# Mutating a minibinder against a Rhodobacterales histidine kinase

The target is a histidine kinase from Rhodobacterales.

Target sequence: MSLPPIGLEDAFGIAGIGRWEFSVEARRLVIDEPCRLLFDISEGEMDLQDAVRTRVIEEDRERVFEALDSAVSEGDLYDEVFRITLPSGEQRWIRGVGKYRAQAGQRKVIGVSFDITSEQELLAERELHLAEMNHRIKNLFALVSAMISSAARASETKEEMLDELRGRVTALDRAHSLMLRTDSTQPVALGGLLERVLAPARAEQTILLSGPEVMIPARALTSLALILHEWVTNSAKYGALRSVDGQINVTWEPYENGVHLTWKEQVPDYDAAAEQGFGSRLILASAMQLRAEKERRYEDGWLIIDMKLPLDGY

Starting binder: HIEREFISVIKELIKLLEKKDISKSEVEKIFQELVEALYDAFENNDGDDGDPEDAAFKLLKKIEKKLKK

Structure prediction before any mutation:
Amino acid sequence: MSLPPIGLEDAFGIAGIGRWEFSVEARRLVIDEPCRLLFDISEGEMDLQDAVRTRVIEEDRERVFEALDSAVSEGDLYDEVFRITLPSGEQRWIRGVGKYRAQAGQRKVIGVSFDITSEQELLAERELHLAEMNHRIKNLFALVSAMISSAARASETKEEMLDELRGRVTALDRAHSLMLRTDSTQPVALGGLLERVLAPARAEQTILLSGPEVMIPARALTSLALILHEWVTNSAKYGALRSVDGQINVTWEPYENGVHLTWKEQVPDYDAAAEQGFGSRLILASAMQLRAEKERRYEDGWLIIDMKLPLDGY
Amino acid sequence: HIEREFISVIKELIKLLEKKDISKSEVEKIFQELVEALYDAFENNDGDDGDPEDAAFKLLKKIEKKLKK
């Protein structure tokens, strides 16, 4: 059976739209060249219907071909999305749209098929992104709940509790000011984060920052900012920043798929209170959110904290 | 977006609770109830297009507006 005038057929071919026709009485499928290429069917194919059927993945077969039967029996539109596997192993998403016609005593479904793989891959990518954002949001709520509980546990008065919370929230606010308001996925420079979060302490005391440019993903910002705030607060209570002459050295260097950050300060009397402060539940929870490996040691009057922060994945 | 809005809400709530004659334990309860309400809004997917981040963001904006009054 001849297809429409050459102009229309050429337009469909340019658009990558395959045309097909299924005759009910003859039980015969006819496809044009774009359709054959779409399903990667050889020109010498002896059993076209079987070739098309077997290209459709097994999970989709019953639905796809039952919909064709339903379009014939009910005189309705055929519109199905399904997956095919080419002989090469490549998968494609296909949308087939067709309309039932009864013509000259013959019943047919006339339709088109086209590749929607790019659209489906974009949708799958969005689904993965939404799942990651959901996880990130849940972790934020857990971290903030821990922040509140820690402040309550560490304080005796309402005023002390609110002061602890204000300090933590202000540090987070500084960290998040590094991001564009419309782009919550933008990475930030680690040096900039350190400068921003540690700015109040650096205005009055010496905190030396040294390392190469390393970008921190947005998902790590809140937890890392909170850890840095807790470390400087602990230093003011138990460590080098108790003295106006005290000094903290913060250094970092990249490693495969991460950054190794070192916090080093002199702490003349590293007692049980200091150990509890630097080993607090809030610091541990924040490090867990980062999937960071943290090691704290005290040697010859020096507190040294090493943190390996993975920057790939999560 | 949501992190910054949440930070803003917490800051406003701190200002409000400083002025209230309530105990430390009641302050903790109020903050935890806020977190729970936001988590519930997030889990129920009440935002446009079923986007849970959008639902939580809209709730935060409502709360922030009320706190600033």

All structures and binding outcomes here are computed predictions, not measurements.

## Step 1: I2V/E18D/K20R/P52K

Binder I2 rests on target I137, and P52 grazes target N134. Binder E18 and K20 make backbone hydrogen bonds to target K158, and E18 also pairs with target R166. Given these mutations, the model expects essentially unaltered binding, so the starting design remains the baseline. The conservative replacements keep those contacts, while K52 finds no steady partner.

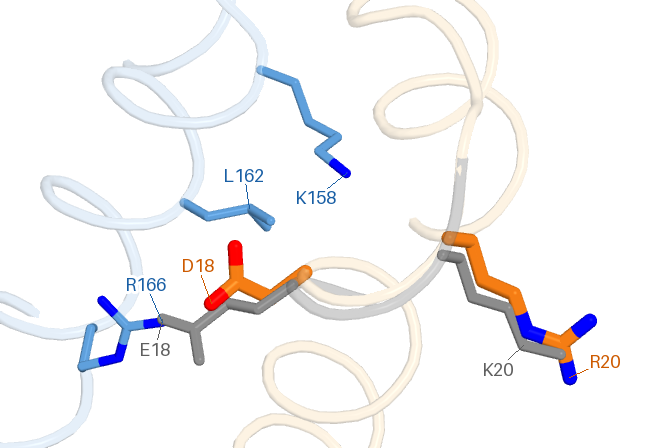
E18D and K20R near target K158, L162 and R166, with old side chains gray, new ones orange and target residues blue. These views use one predicted model apiece and draw its polar contacts as dashes; a bond that most other predictions lack is treated as absent in the text.

## Step 2: K20Y

Binder K20 sits in the loop after the first helix, hydrogen-bonded to target K158. The model reports improved binding for K20Y, which becomes the baseline. Tyrosine keeps the same backbone bond, so the contacts do not explain the gain. Removing a positive charge beside the target's lysine may help.

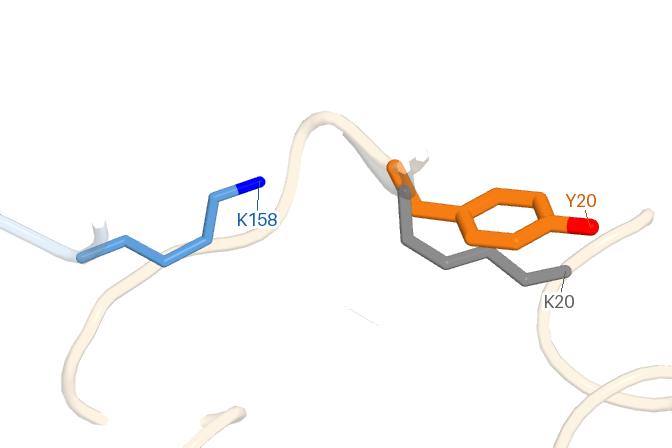
K20Y beside target K158.

## Step 3: I2F/E18D/K24L/F42Y

Binder I2 and F42 share target I137, and E18 pairs with target R166. Binder K24, on the second helix, hydrogen-bonds to the backbone of target A152 and S155. Our model suggests that this set hardly affects recognition, and the baseline stays. L24 loses those bonds but lies against target S155, E156 and M161. Wider packing by F2 and a hydrogen bond from Y42 to target N134 may compensate.

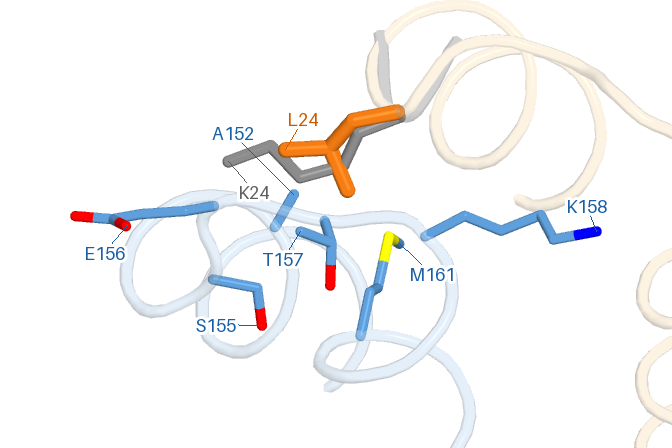
K24L among target A152, S155, E156, T157, K158 and M161.

## Step 4: I2F

Binder I2, near the start of the first helix, touches only target I137. Predicted binding after I2F alone is about unchanged, and I2 stays. The ring also reaches target L140 and F141, but the extra hydrophobic contact brings no evident benefit.

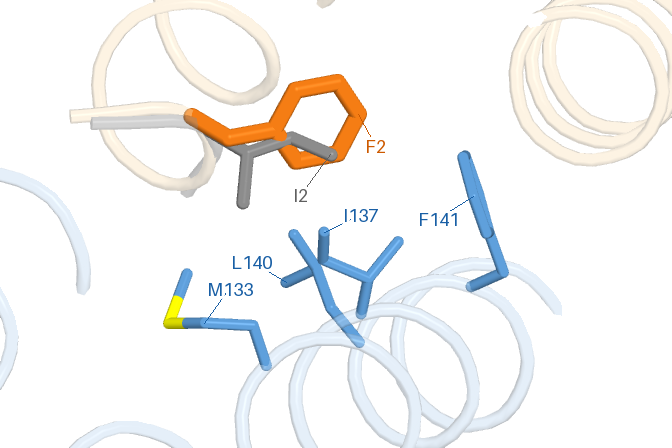
I2F near target M133, I137, L140 and F141.

## Step 5: R4M/F31M/L38M/Y39Q

Binder R4 lies against target H176, and F31 against target I148, L162 and L165. Binder L38 and Y39 meet target F141, with Y39 also touching target K138. Put simply, this combination is predicted to make the binder stick more tightly, and it becomes the baseline.

M4 adds target S177, M31 keeps target I148 and L165, and M38 and Q39 stay on target F141. Flexible methionines may fit these surfaces better, and R4M removes a charge that sat near target R181 in the starting design. No single mutation can be credited.

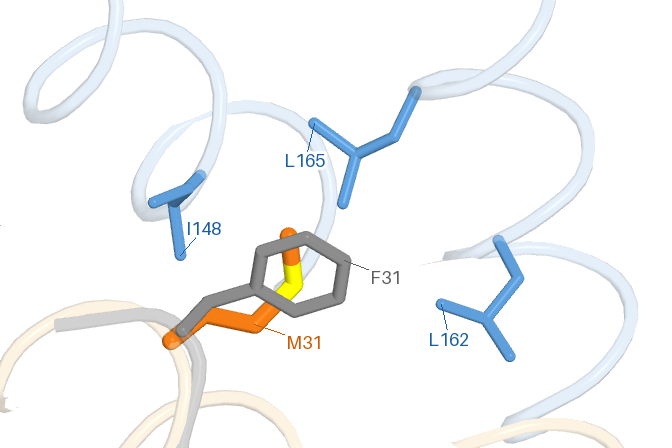
F31M against target I148, L162 and L165.

## Step 6: E3P

Binder E3 forms a salt bridge with target R136 and lies along target I137, L140 and H176. Predicted affinity after E3P is reduced, so E3 stays. Proline holds none of these contacts, and binder I2 and F6 lose target I137 too. The glutamate probably anchors this end of the helix through both charge and reach.

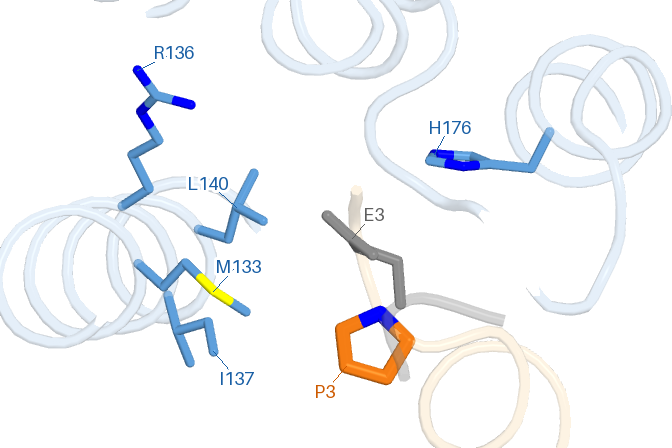
E3P near target M133, R136, I137, L140 and H176.

## Step 7: E26R

Binder E26, on the second helix, has no lasting contact with the target. Given E26R, the model expects much the same binding, and the baseline holds. Arginine finds no partner either, which probably explains why reversing the charge matters so little.

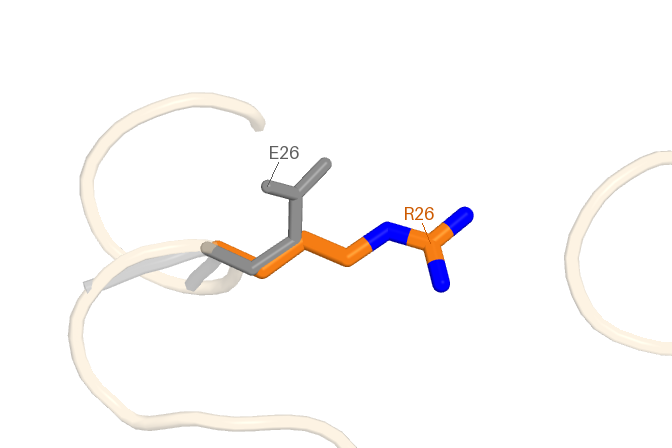
E26R, with no target residue close enough to draw.

## Step 8: I10W/K24L/E28W/M38Y

Binder I10 touches target V144, K24 bonds to the target backbone at A152 and S155, E28 meets target A152 and M161, and M38 rests on target F141. The model reports greatly impaired binding, and the set is dropped. Both tryptophans reach target I148, Y38 stays on target F141, and L24 loses the hydrogen bonds. Since step 3 tolerates K24L, crowding by the new aromatic rings is a plausible contributor.

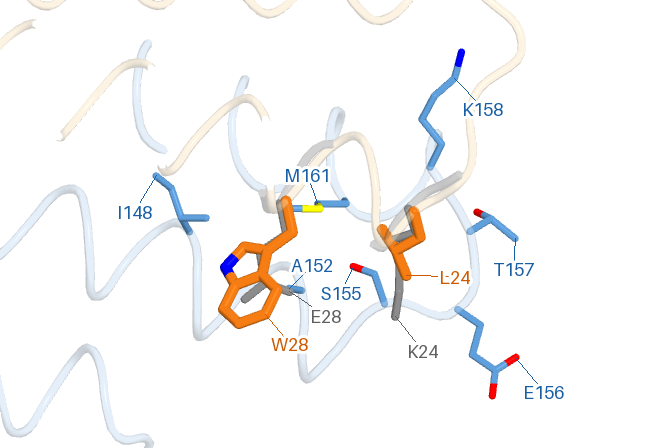
K24L and E28W near target I148, A152, M161 and the S155–K158 loop region.

## Step 9: Y20Q/K24Y/E28M/F42Y

Binder Y20 bonds to target K158, K24 and E28 lie around target A152 and M161, and F42 covers target N134, I137 and F141. Our model suggests that these mutations severely hinder recognition, so none is kept. The replacements retain their predecessors' contacts, but binder Q32 loses its hydrogen bonds to target S145, and binder E18 its bond to target K158. The helices may sit less well, though the contacts identify no single cause.

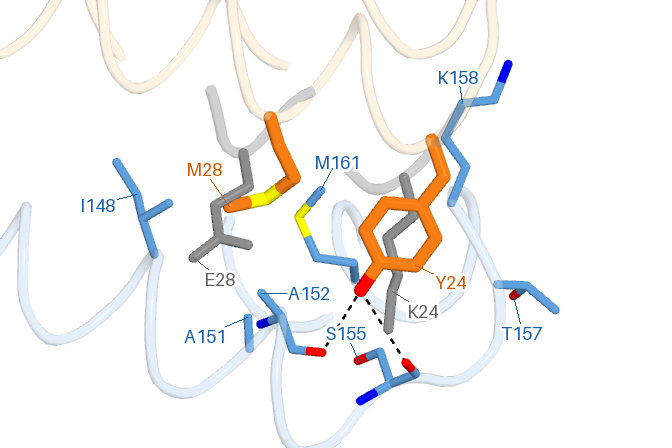
K24Y and E28M near target I148, A151, A152, S155, T157, K158 and M161.

## Step 10: F42Y

Binder F42, late in the second helix, packs against target N134, I137 and F141. Predicted binding after F42Y alone is about unchanged, and F42 stays. Tyrosine gains a hydrogen bond to target N134 and loses target F141, apparently an even trade. F42Y by itself is therefore unlikely to explain step 9.

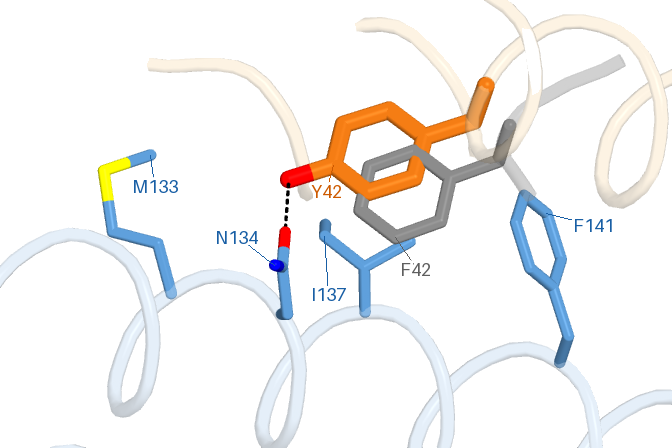
F42Y near target M133, N134, I137 and F141.

## Step 11: I2F

Binder I2 still rests on target I137, now in the baseline from step 5. With I2F, the binder is predicted to stick about as before, so the baseline stands. F2 adds target F141 while binder E3 and F6 lose target I137, suggesting that the ring mostly redistributes contact.

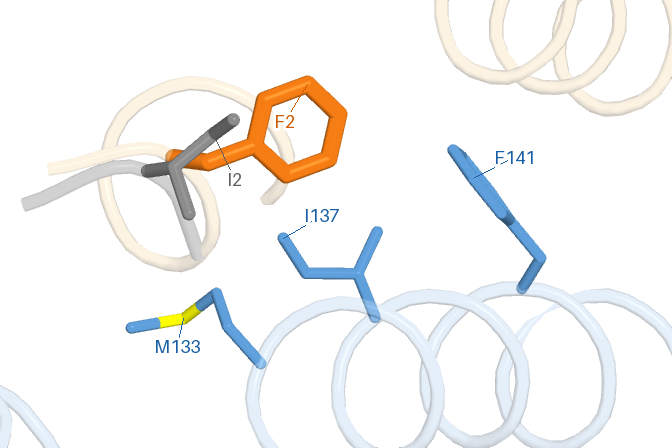
I2F near target M133, I137 and F141.

## Step 12: I2L/I22V/E28W/Q39A

Binder I2 touches target I137, I22 brushes target K158, E28 meets target A152 and M161, and Q39 lies on target F141. Predicted affinity after these mutations is roughly unchanged, and they are not carried forward. L2 and A39 keep their partners, V22 settles against target K158, and W28 adds target I148. Tryptophan evidently can fit here, which shifts suspicion in step 8 toward I10W, M38Y or the combination.

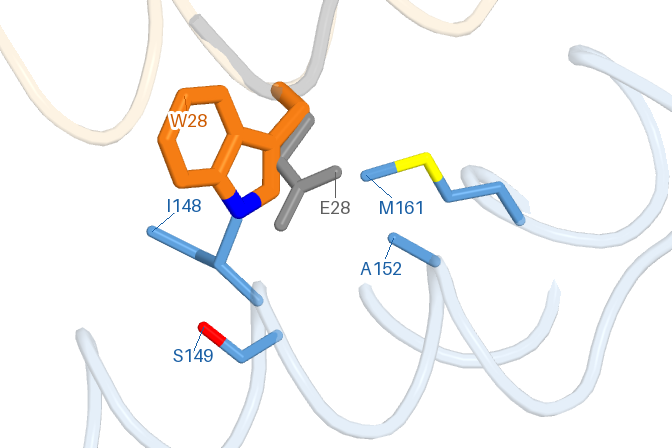
E28W near target I148, S149, A152 and M161.

## Step 13: E3Y/I7M/K24R/M38I

Binder E3 pairs with target R136, I7 packs against target L172, D173 and H176, K24 bonds to the target backbone, and M38 touches target F141. Given this set, the model expects diminished binding, and the baseline stays. R24 keeps the hydrogen bonds and I38 keeps its partner, but Y3 loses the salt bridge and M7 moves to target V169. As in step 6, a loosened first helix is a likely reason.

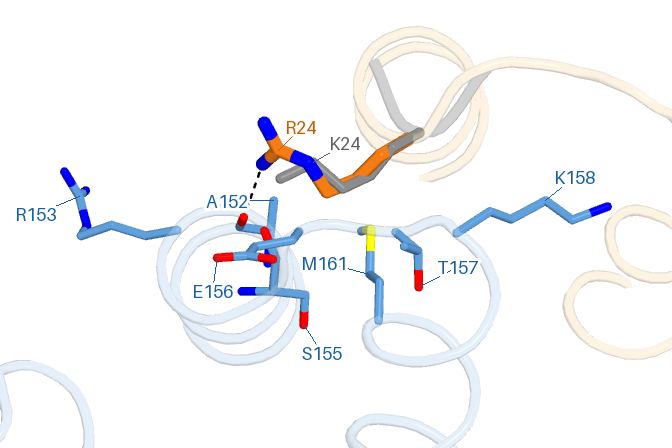
K24R near target A152, R153, M161 and the S155–K158 loop region.

## Step 14: A55Q

Binder A55, on the third helix, makes no steady contact with the target. The model reports essentially unaltered binding for A55Q, so A55 stays. Glutamine also remains clear of the target, as fits a position outside the interface.

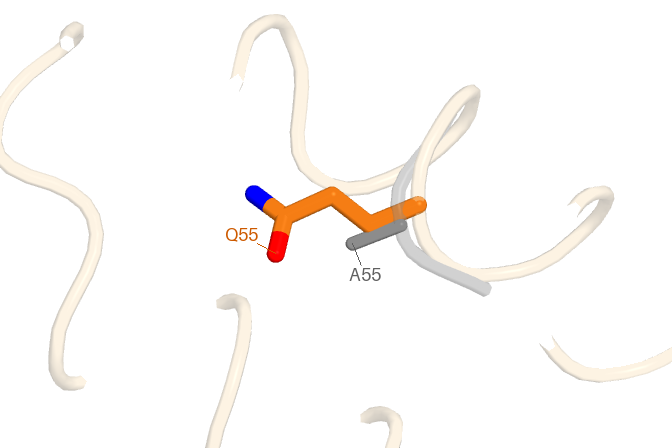
A55Q, with no target residue close enough to draw.

## Step 15: H1S/K24Q/Q32V/V35T

Binder H1 hydrogen-bonds to target H176, K24 to the backbone of target A152 and S155, and Q32 to target S145 and S149. Binder V35 rests on target F141. Our model suggests that the set strongly hinders recognition, and it is discarded. The binder shifts: S1 and Q24 only skim the target, V32 loses contact, and T35 touches target K138 and F141. Losing hydrogen bonds all along the interface probably unseats it.

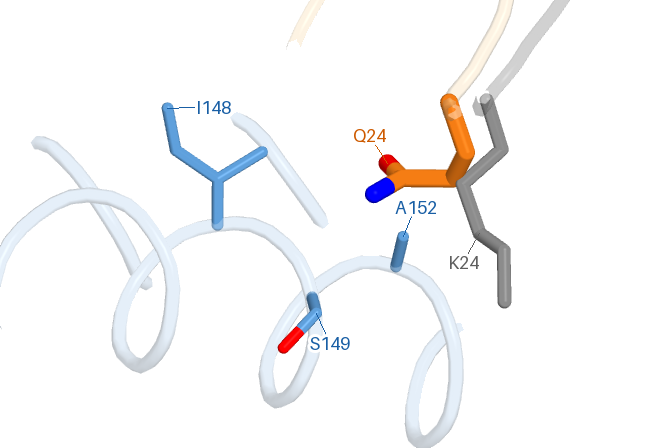
K24Q near target I148, S149 and A152, with the old binder laid onto the new pose.

## Step 16: E3D/I14P/L17F/V35I

Binder E3 pairs with target R136, I14 packs against target L162, L165 and R166, L17 makes a backbone bond to target K158, and V35 touches target F141. Predicted binding after these mutations is sharply reduced, and the baseline stays.

The pose shifts again. D3 loses the salt bridge and bonds to target T222, P14 keeps only target R166, and I35 loses contact. F17 takes over target L162 and L165. A mid-helix proline probably distorts the binder, although its effect is not isolated.

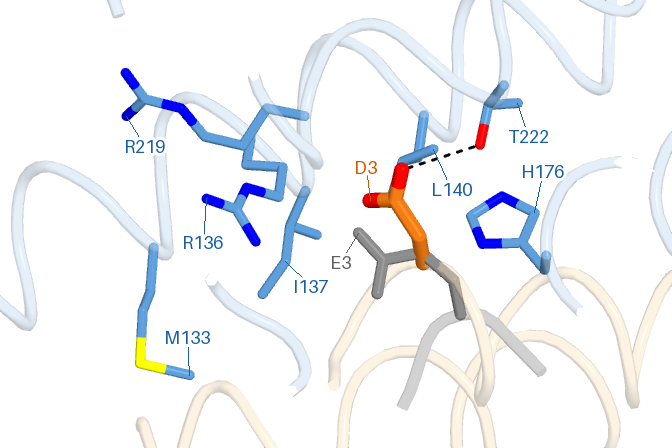
E3D near target M133, R136, I137, L140, H176, R219 and T222.

## The final design

The best design comes from step 5 and carries R4M/K20Y/F31M/L38M/Y39Q. It is predicted to bind better than the start, through a confidently modelled interface.

Final binder: HIEMEFISVIKELIKLLEKYDISKSEVEKIMQELVEAMQDAFENNDGDDGDPEDAAFKLLKKIEKKLKK

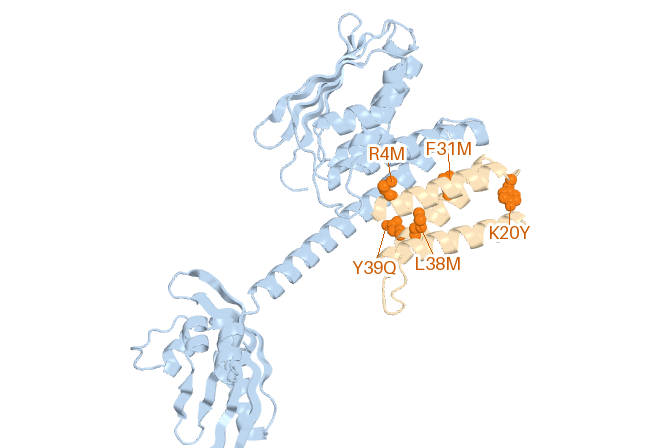
The final complex, with the target pale blue, the binder pale orange and side chains that differ from the start as orange spheres.

## What this target wants

The predictions favor two binder helices covering the target's hydrophobic surface. Binder I7, I10, I14 and M31 supply medium-sized nonpolar side chains against target V144, I148, L162, L165 and L172, while F6, V35, M38 and F42 surround target F141. Tyrosine is favored over lysine at binder position 20, and M4, M31, M38 and Q39 are favored as a group.

Polar contacts appear to hold this packing in register. The best support is for glutamate at binder position 3, facing target R136, since every variant replacing it is predicted to bind less well. Binder H1, K24 and Q32 provide hydrogen bonds that seem worth preserving, although they change only in combinations and K24L is tolerated in one. Binder K11 and E18 pair with target D173 and R166.

Extra bulk at binder position 2, a hydroxyl at 42 and the mutations at 26 and 55 bring no predicted gain. The predictions argue against removing several hydrogen bonds together, adding several large rings to the packed face at once, or placing proline at the contacting positions of the first helix.